The target was an anaerobic dehydrogenase with the sequence: MAEFTKVSKVLLESNGIYFIECPGCKTLHPLHVGQHHKVRWDFDGNLEKPTFSPSLMVNGGHSSQCHSFIRNGQIQFLSDCHHALAGQTVDLPEVEEL

The starting antibody Fv, numbered sequentially along its heavy chain (HC) and light chain (LC), was: VH: EVQLQESGPSLVKPSQTLSLTCSVTGDVDEYEVWSWIRKFPGNKLEYMGYINFKGKTYYHPSLKSRISITRDTSKNQYYLQLNSVTTEDTATYYCASELKMVWGAGTTVTVSS VL: DIVLTQSPATLSVTPGDSVSLSCRASQSLGFSLHWYQQKSHESPRLLIKYVFLRKSGIPSRFSGSGSGTDFTLSINSVETEDFGMYFCQQTGQYPETFGGGTKLEIK

Backbone model:
Amino acid sequence: MAEFTKVSKVLLESNGIYFIECPGCKTLHPLHVGQHHKVRWDFDGNLEKPTFSPSLMVNGGHSSQCHSFIRNGQIQFLSDCHHALAGQTVDLPEVEEL
Amino acid sequence: EVQLQESGPSLVKPSQTLSLTCSVTGDVDEYEVWSWIRKFPGNKLEYMGYINFKGKTYYHPSLKSRISITRDTSKNQYYLQLNSVTTEDTATYYCASELKMVWGAGTTVTVSS
Amino acid sequence: DIVLTQSPATLSVTPGDSVSLSCRASQSLGFSLHWYQQKSHESPRLLIKYVFLRKSGIPSRFSGSGSGTDFTLSINSVETEDFGMYFCQQTGQYPETFGGGTKLEIK
């Protein structure tokens, strides 16, 4: 349903969770920033060129592993990613309008 | 906008090499990833593989011994080679931009004596 | 490989009907599920990416939903231009795979 809000050109938000498009995995990655989550990221508040800390690991140890830093509106893929953009830094994709 | 156009022979004999070209025009991202997909008679789709902007490739395991994806970035052209074809390789072949999720119109290749 | 099973194989409707097309995955996909339309002799056209995000320029009568292994493309009030093939794609694991398609045809 329409529980998602586009909060910038590169960020979606739902229930206090931010989401980015991952151009390497071709999916959305969640980033929890709320104080009530045990696993959370520090967010610099820059909606247009976001930084989240620390790194993001999705599907660690699996064939679909994606490991990245999100800094100043870019996604920096580490070399241990299992996709076409491993080891590369690219701009966060602009999300489609809802 | 990006446009993709596949070209190559429409008829290839068994045991020969199928060679196709993807010509790309329009706004092409430096870090784009280009893939080949084919659609068999009966509408089954198969992802064949990709080449990224640094020339790294991925090939479907069932094709790995026969497939080669290459590029000429100065011409914005991406190439598919499939060796030792059989009639089971008869399909419509598409190239696609992975990041933009845009496909070409496809080119139909028949493998027959 | 992740298997995508689409149902029904053919869906016969009258313009103005509302329909739902199913795509079921052999394992959980998260947001890695996308929907395409393909008319005869045309490029596949992306309709919905990441389960629910409608591609710019796609009419609002198209919507996507689902989670886990069960996904749905909904067309509210089918128009004559909507007849054709619809297929889902997963990008959660290589090789990427596709559903077998649903043919939407005029009754």
């Amino acid at each position: 349903m329409a529980e998602f809000t586009k909060v910038s050109k590169v960020l979606l938000e739902s229930n206090g969770i931010y989401f980015i498009e991952c151009p390497g995995c071709k999916t959305l990655h969640p980033l929890h920033v709320g104080q009530h989550h045990k696993v959370r990221w520090d967010f610099d508040g820059n909606l247009e060129k976001p930084t989240f800390s620390p790194s993001l690991m999705v599907n660690g140890g699996h064939s679909s592993q994606c490991h990245s830093f999100i800094r100043n509106g870019q996604i920096q893929f580490l070399s241990d990613c299992h996709h076409a953009l491993a080891g590369q830094t690219v701009d966060l994709p602009e999300v489609e309008e809802l | 906008e990006v446009q993709l156009q596949e070209s190559g022979p429409s008829l290839v004999k068994p045991s020969q090499t199928l060679s196709l070209t993807c010509s790309v025009t329009g706004d092409v991202d430096e870090y784009e990833v280009w893939s080949w997909i084919r659609k068999f008679p009966g509408n089954k789709l198969e992802y064949m593989g990709y080449i990224n902007f640094k020339g790294k490739t991925y090939y479907h395991p069932s094709l790995k011994s026969r497939i080669s994806i290459t590029r000429d970035t100065s011409k914005n052209q991406y190439y598919l080679q499939l060796n030792s074809v059989t009639t089971e390789d008869t399909a419509t072949y598409y190239c696609a931009s992975e990041l933009k999720m845009v496909w070409g119109a496809g080119t139909t290749v028949t493998v027959s004596s | 490989d992740i298997v995508l099973t689409q149902s029904p194989a053919t869906l016969s409707v009258t313009p103005g009907d509302s329909v739902s097309l199913s795509c079921r995955a052999s394992q959980s996909l998260g947001f890695s599920l996308h929907w395409y339309q393909q008319k005869s002799h045309e490029s596949p056209r992306l309709l919905i990416k990441y389960v629910f995000l409608r591609k710019s320029g796609i009419p609002s009568r198209f919507s996507g939903s689902g989670s886990g292994t069960d996904f749905t493309l909904s067309i509210n009030s089918v128009e004559t231009e909507d007849f054709g093939m619809y297929f889902c794609q997963q990008t959660g694991q290589y090789p990427e795979t596709f559903g077998g398609g649903t043919k939407l045809e005029i009754k």

All structures and outcomes described here were computed, and none was tested in the laboratory.

The first candidate, LC S32L in CDR-L1, was predicted to be severely damaging. The serine had hydrogen-bonded to target T27 through both its backbone and its side chain, and with leucine the antibody could not be placed reliably on the target. Leucine is bulkier and lacks a hydroxyl, so this close approach probably called for a small polar residue.

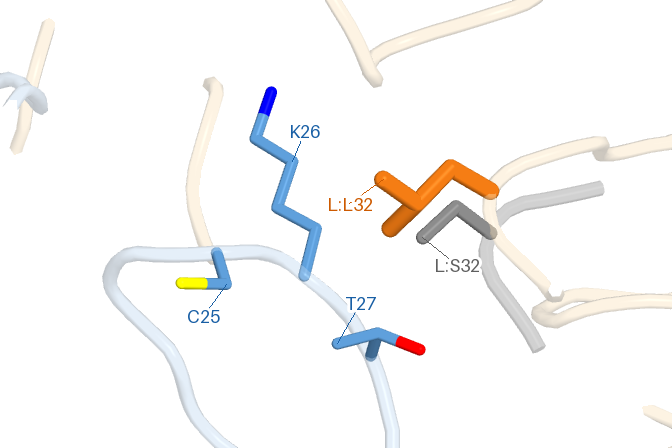
LC S32L beside target C25, K26 and T27, with the old side chain in gray, the new one in orange and target residues in blue. Only one of the repeated predictions is pictured each time, with dashes for its possible hydrogen bonds; the discussion ignores those that don't recur across predictions.

Combining HC N52R in CDR-H2 with LC Y50E/L53G in CDR-L2 was strongly disfavored by the calculation. In the starting design, HC N52 hydrogen-bonded to the backbone of target A84, LC Y50 bonded to target E21 and lay across K26, T27 and L28, and LC L53 met target L12 and L98. No dependable binding geometry emerged. Removing nonpolar surface and placing an acid near target E21 were plausible causes, but the substitutions were not separated.

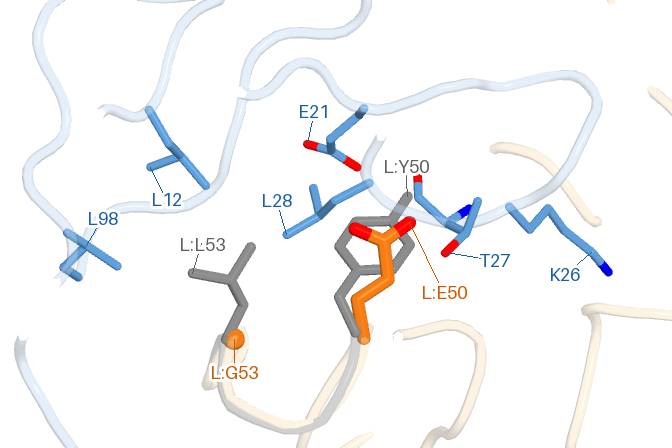
LC Y50E/L53G superimposed on the earlier design's pose, with target L12, E21, K26, T27, L28 and L98.

HC Y31S together with LC K55R/Q93E was predicted to be helpful, and this candidate became the current lead. In CDR-H1, the tyrosine had rested against target V90, whereas serine only grazed L85, Q88 and V90. LC R55 in CDR-L2 preserved the salt bridge to target E96, and LC E93 in CDR-L3 gave up a marginal contact with target S63. Elsewhere, LC R54 gained a backbone hydrogen bond and a salt bridge to target E97, while LC Y50 lost its hydrogen bond to target E21. Closer engagement of the target's acidic tail may have contributed, although no single substitution could be credited.

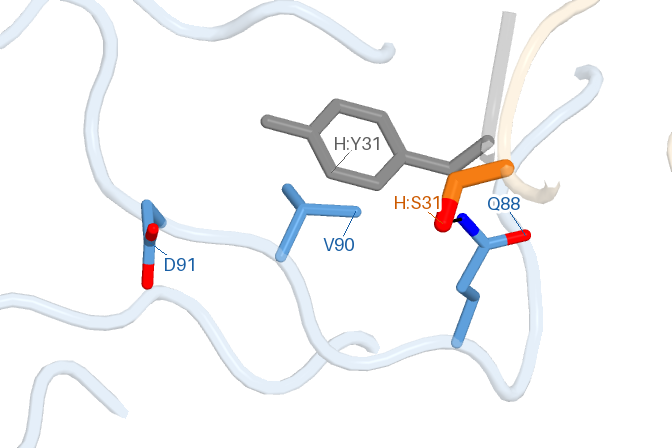
HC Y31S with target Q88, V90 and D91.

LC Y94L in CDR-L3 was predicted to be very harmful relative to the current lead. The tyrosine had leaned on target H83, but leucine found no lasting partner, and a new contact between HC M101 and target K26 did not compensate. The long, flat aromatic side chain probably reached the histidine in a way that leucine could not.

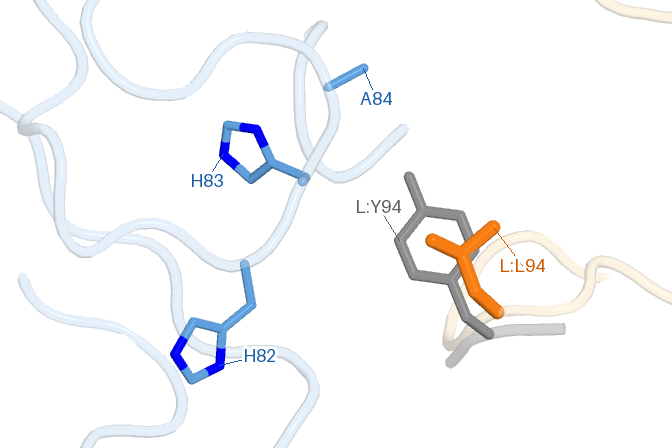
LC Y94L with target H82, H83 and A84.

The calculation disfavored LC E96D, also in CDR-L3. Both glutamate and aspartate formed a salt bridge with target K26, so the contacts did not explain the difference. Aspartate is one methylene shorter and may have made the pairing with poorer geometry.

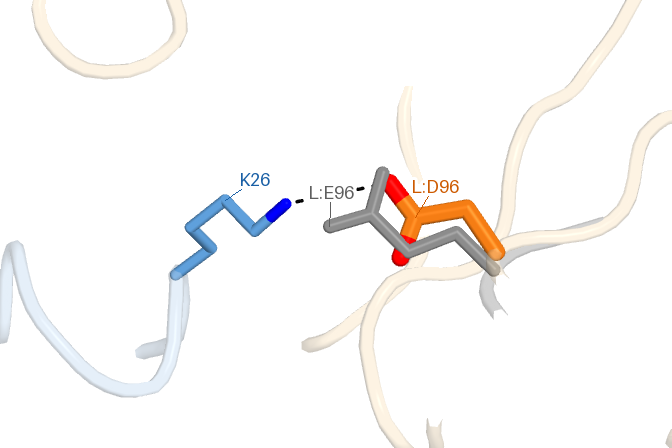
LC E96D with target K26.

In CDR-L2, LC R54Y was predicted to be highly damaging. Tyrosine kept the backbone hydrogen bond to target E97 and lay against E97 and L98, but replaced the salt bridge to E97 with a hydrogen bond. LC K49 and LC R55 also lost their salt bridges to target E96. Positive charge thus appeared to matter more along this acidic stretch than added contact surface.

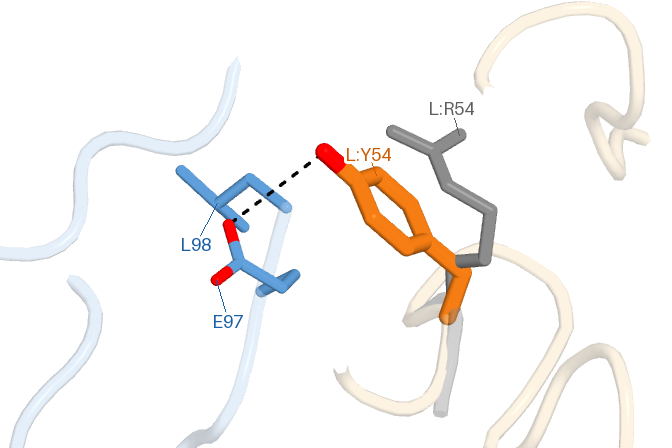
LC R54Y with target E97 and L98.

HC F53Q in CDR-H2 was predicted to be advantageous and was carried forward into the current lead. Phenylalanine had pressed against target Q88, which glutamine only brushed. No new contact accounted for the gain, though an amide may have suited this polar neighbor better than a large hydrophobic ring.

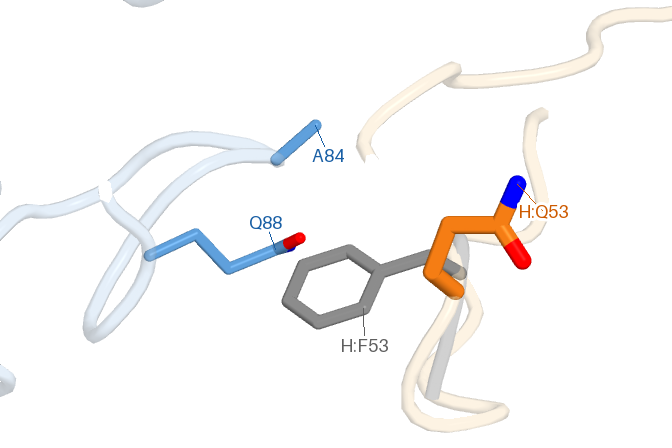
HC F53Q with target A84 and Q88.

The next candidate, LC F31Y/Y50V/R55I in CDR-L1 and CDR-L2, was heavily disfavored by the calculation. LC Y31 retained target F4 and L28 but not F19, LC V50 retained target T27 and L28 but not E21 or K26, and LC I55 could not form the salt bridge to target E96. LC K49 also released target E96, and LC R54 lost its backbone bond to target E97. New HC contacts with target K26, G87 and Q88 did not offset these losses. Both reduced packing and a looser hold on the tail were plausible causes.

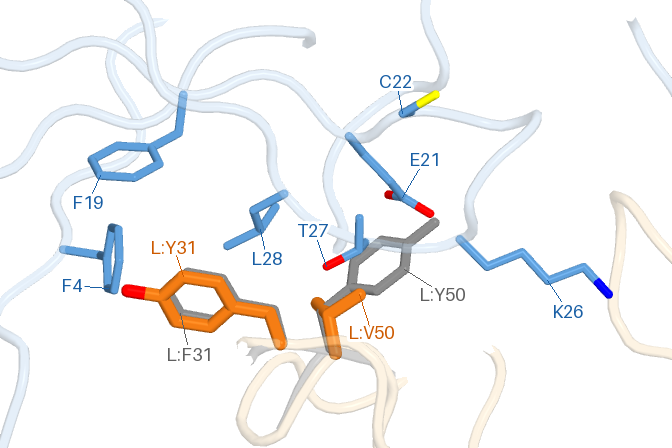
LC F31Y/Y50V with target F4, F19, E21, K26, T27 and L28.

LC L53Q in CDR-L2 was predicted to be markedly harmful. Leucine had nestled among target L12, V95 and L98. Glutamine instead hydrogen-bonded to target E21 and the backbone of target E96, while the adjacent LC R54 lost its bonds to target E97 and L98. This suggested that the leucine was a hydrophobic anchor that kept the tail in position, a role the new hydrogen bonds did not fill.

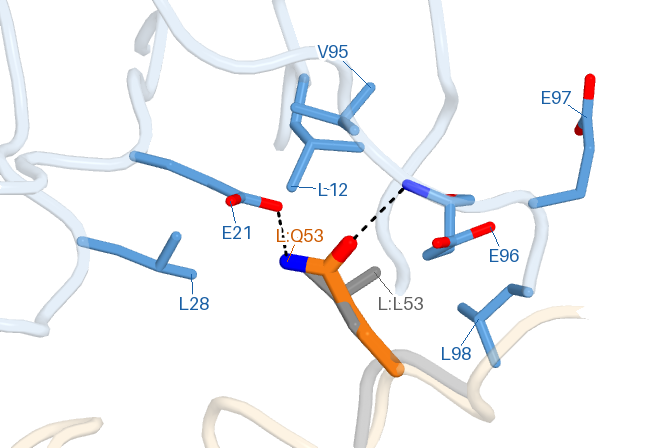
LC L53Q with target L12, E21, L28 and V95 through L98.

HC K54N/L99T combined with LC F52M was predicted to be tolerated, with no clear gain, and the current lead was retained. In CDR-H2, HC N54 made only glancing contact with target Q88, against which the lysine had rested. In CDR-H3, HC T99 met target P23 in place of L85. In CDR-L2, LC M52 kept target F4 but lost L28 and L98. LC L53 also left target V95, and LC R54 lost its salt bridge to target E97. New contacts from HC Q53 to target Q88 and from HC M101 to target K26 may have balanced these losses.

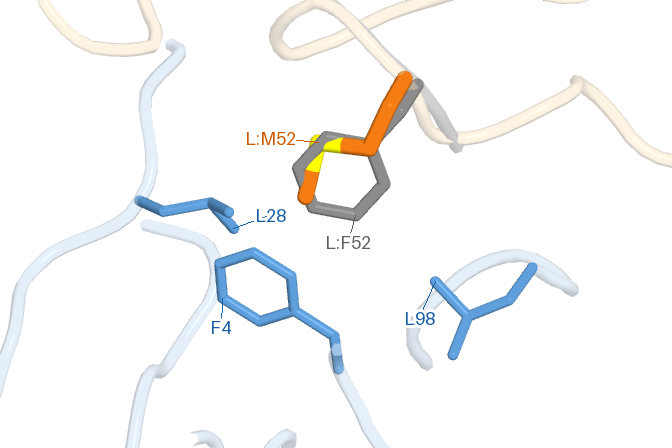
LC F52M with target F4, L28 and L98.

The calculation strongly disfavored LC F31L in CDR-L1. Phenylalanine had spanned target F4, F19 and L28, whereas leucine reached only L28. An added hydrogen bond from LC S32 to the backbone of target K26 did not make up the difference. Hydrophobicity alone seemed insufficient here, probably because a ring was needed to engage the target's phenylalanines.

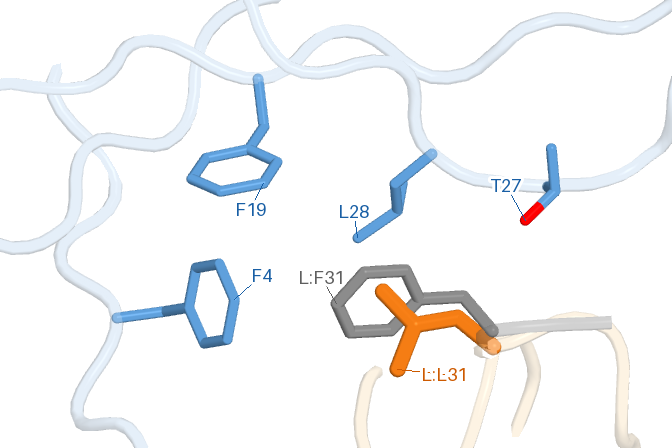
LC F31L with target F4, F19, T27 and L28.

HC L99R with LC S32V/K49N was predicted to be severely damaging, and the model gave no trustworthy arrangement of the complex. In the current lead, HC L99 contacted target L85, LC S32 hydrogen-bonded to target T27, and the framework residue LC K49 formed salt bridges with target E21 and E96. Any of the substitutions could have been responsible, since they put a charge at a nonpolar contact, removed a hydroxyl and neutralized a lysine. The result was consistent with that of LC S32L.

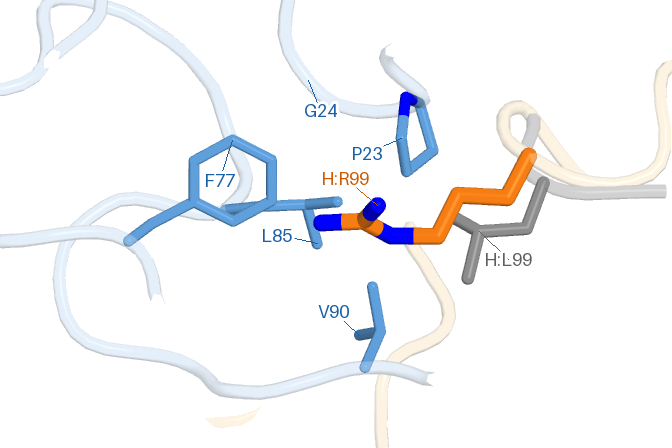
HC L99R superimposed on the earlier design's pose, with target P23, G24, F77, L85 and V90.

HC L99S in CDR-H3 was predicted to be harmful. The leucine's contact with target L85 disappeared, and serine made no persistent contact of its own. Threonine had reached target P23 in a tolerated combination, so the position appeared to need some nonpolar bulk, though not necessarily leucine.

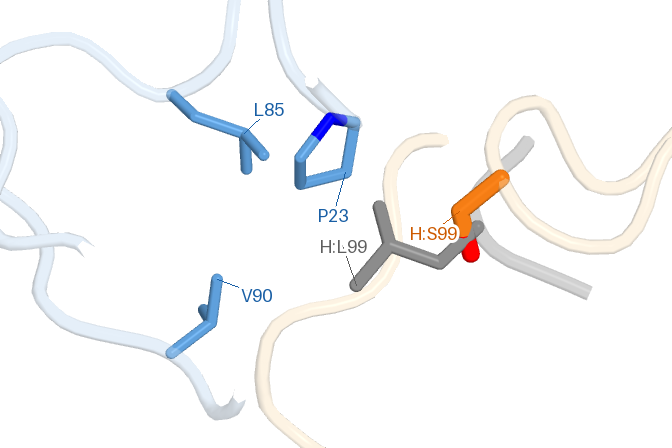
HC L99S with target P23, L85 and V90.

HC Y50K in CDR-H2 was favored by the calculation and became part of the current lead. Lysine stayed against target A84 but lost the tyrosine's hydrogen bond to that residue's backbone. Around it, HC N52 and HC Q53 settled against target A84 and Q88, respectively, and HC Y58 gained a hydrogen bond to the backbone of target H83. Meanwhile, LC R54 lost a hydrogen bond to target L98, and LC E96 lost its salt bridge to target K26. The benefit probably arose from a better fit of the whole CDR-H2 loop.

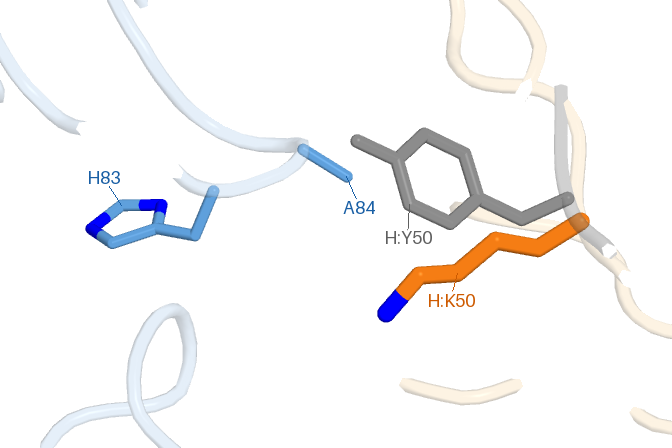
HC Y50K with target H83 and A84.

On its own, LC F31Y was predicted to be harmless but offered no advantage, and it was not adopted. Tyrosine covered target F4, F19 and L28 just as phenylalanine had. This supported the need for an aromatic ring in CDR-L1 and suggested that the penalty for LC F31Y/Y50V/R55I had come mainly from the other substitutions.

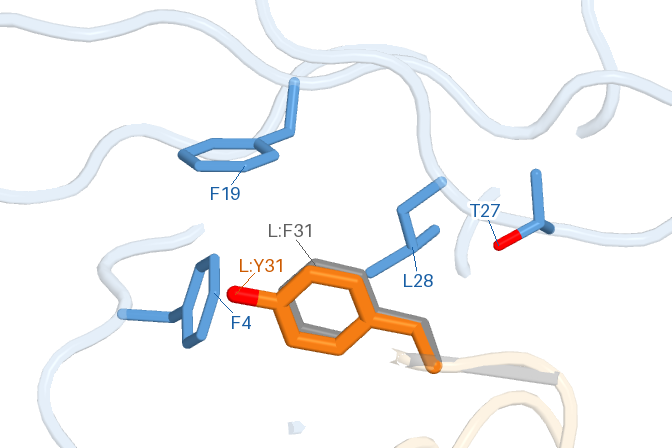
LC F31Y with target F4, F19, T27 and L28.

LC F52M alone was neither favored nor disfavored by the calculation, leaving the current lead unchanged. Phenylalanine had contacted target F4, L12, L28 and L98, of which methionine kept only F4. The contacts did not explain why this cost so little, although a flexible hydrophobic side chain against target F4 may have been sufficient.

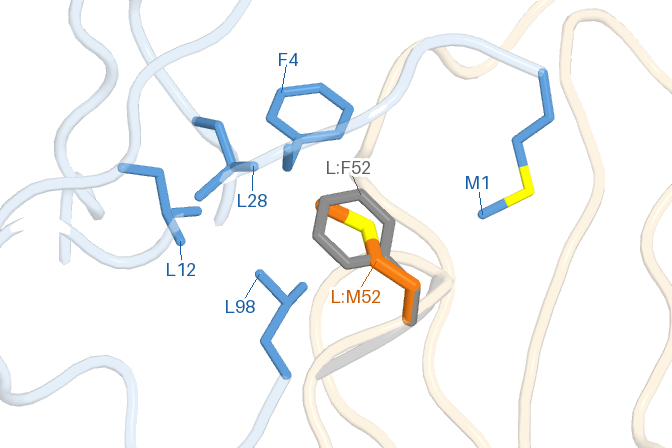
LC F52M with target M1, F4, L12, L28 and L98.

The best design overall carried HC Y31S/Y50K/F53Q and LC K55R/Q93E. It was strongly favored over the starting design by the calculation, and its interface was modelled with confidence. Its sequence was: VH: EVQLQESGPSLVKPSQTLSLTCSVTGDVDESEVWSWIRKFPGNKLEYMGKINQKGKTYYHPSLKSRISITRDTSKNQYYLQLNSVTTEDTATYYCASELKMVWGAGTTVTVSS VL: DIVLTQSPATLSVTPGDSVSLSCRASQSLGFSLHWYQQKSHESPRLLIKYVFLRRSGIPSRFSGSGSGTDFTLSINSVETEDFGMYFCQQTGEYPETFGGGTKLEIK

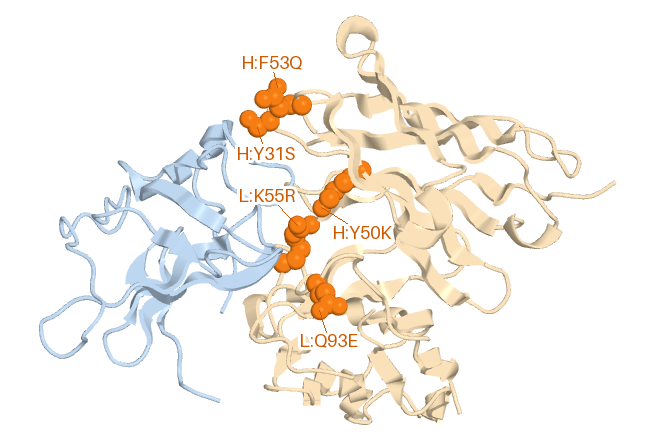
The final complex, with the target in pale blue, the binder in pale orange and the side chains that differ from the start as orange spheres.

Taken together, the predictions favored a binder whose LC covered the target's hydrophobic patch while holding its acidic tail. They preferred an aromatic ring at LC 31 against target F4, F19 and L28, leucine at LC 53 among target L12, V95 and L98, and a small hydrogen-bonding residue at LC 32 beside target T27. LC Y50 remained across target E21 and K26 through L28, although it was replaced only in combinations, while LC 52 accepted phenylalanine or methionine. Basic side chains at LC 49, 54 and 55 suited the region of target E21, E96 and E97. In CDR-L3, tyrosine was preferred to leucine at LC 94 and glutamate to aspartate at LC 96, even though neither was a main contact in the final model.

On the HC, the predictions favored lysine at position 50 and glutamine at position 53, with CDR-H2 fitted against target H83, A84 and Q88, and some nonpolar bulk at position 99. They argued against putting a larger nonpolar residue at LC 32, removing the ring at LC 31 or LC 94, making LC 53 polar, or giving up positive charge facing the tail, even in exchange for new hydrogen bonds or packing.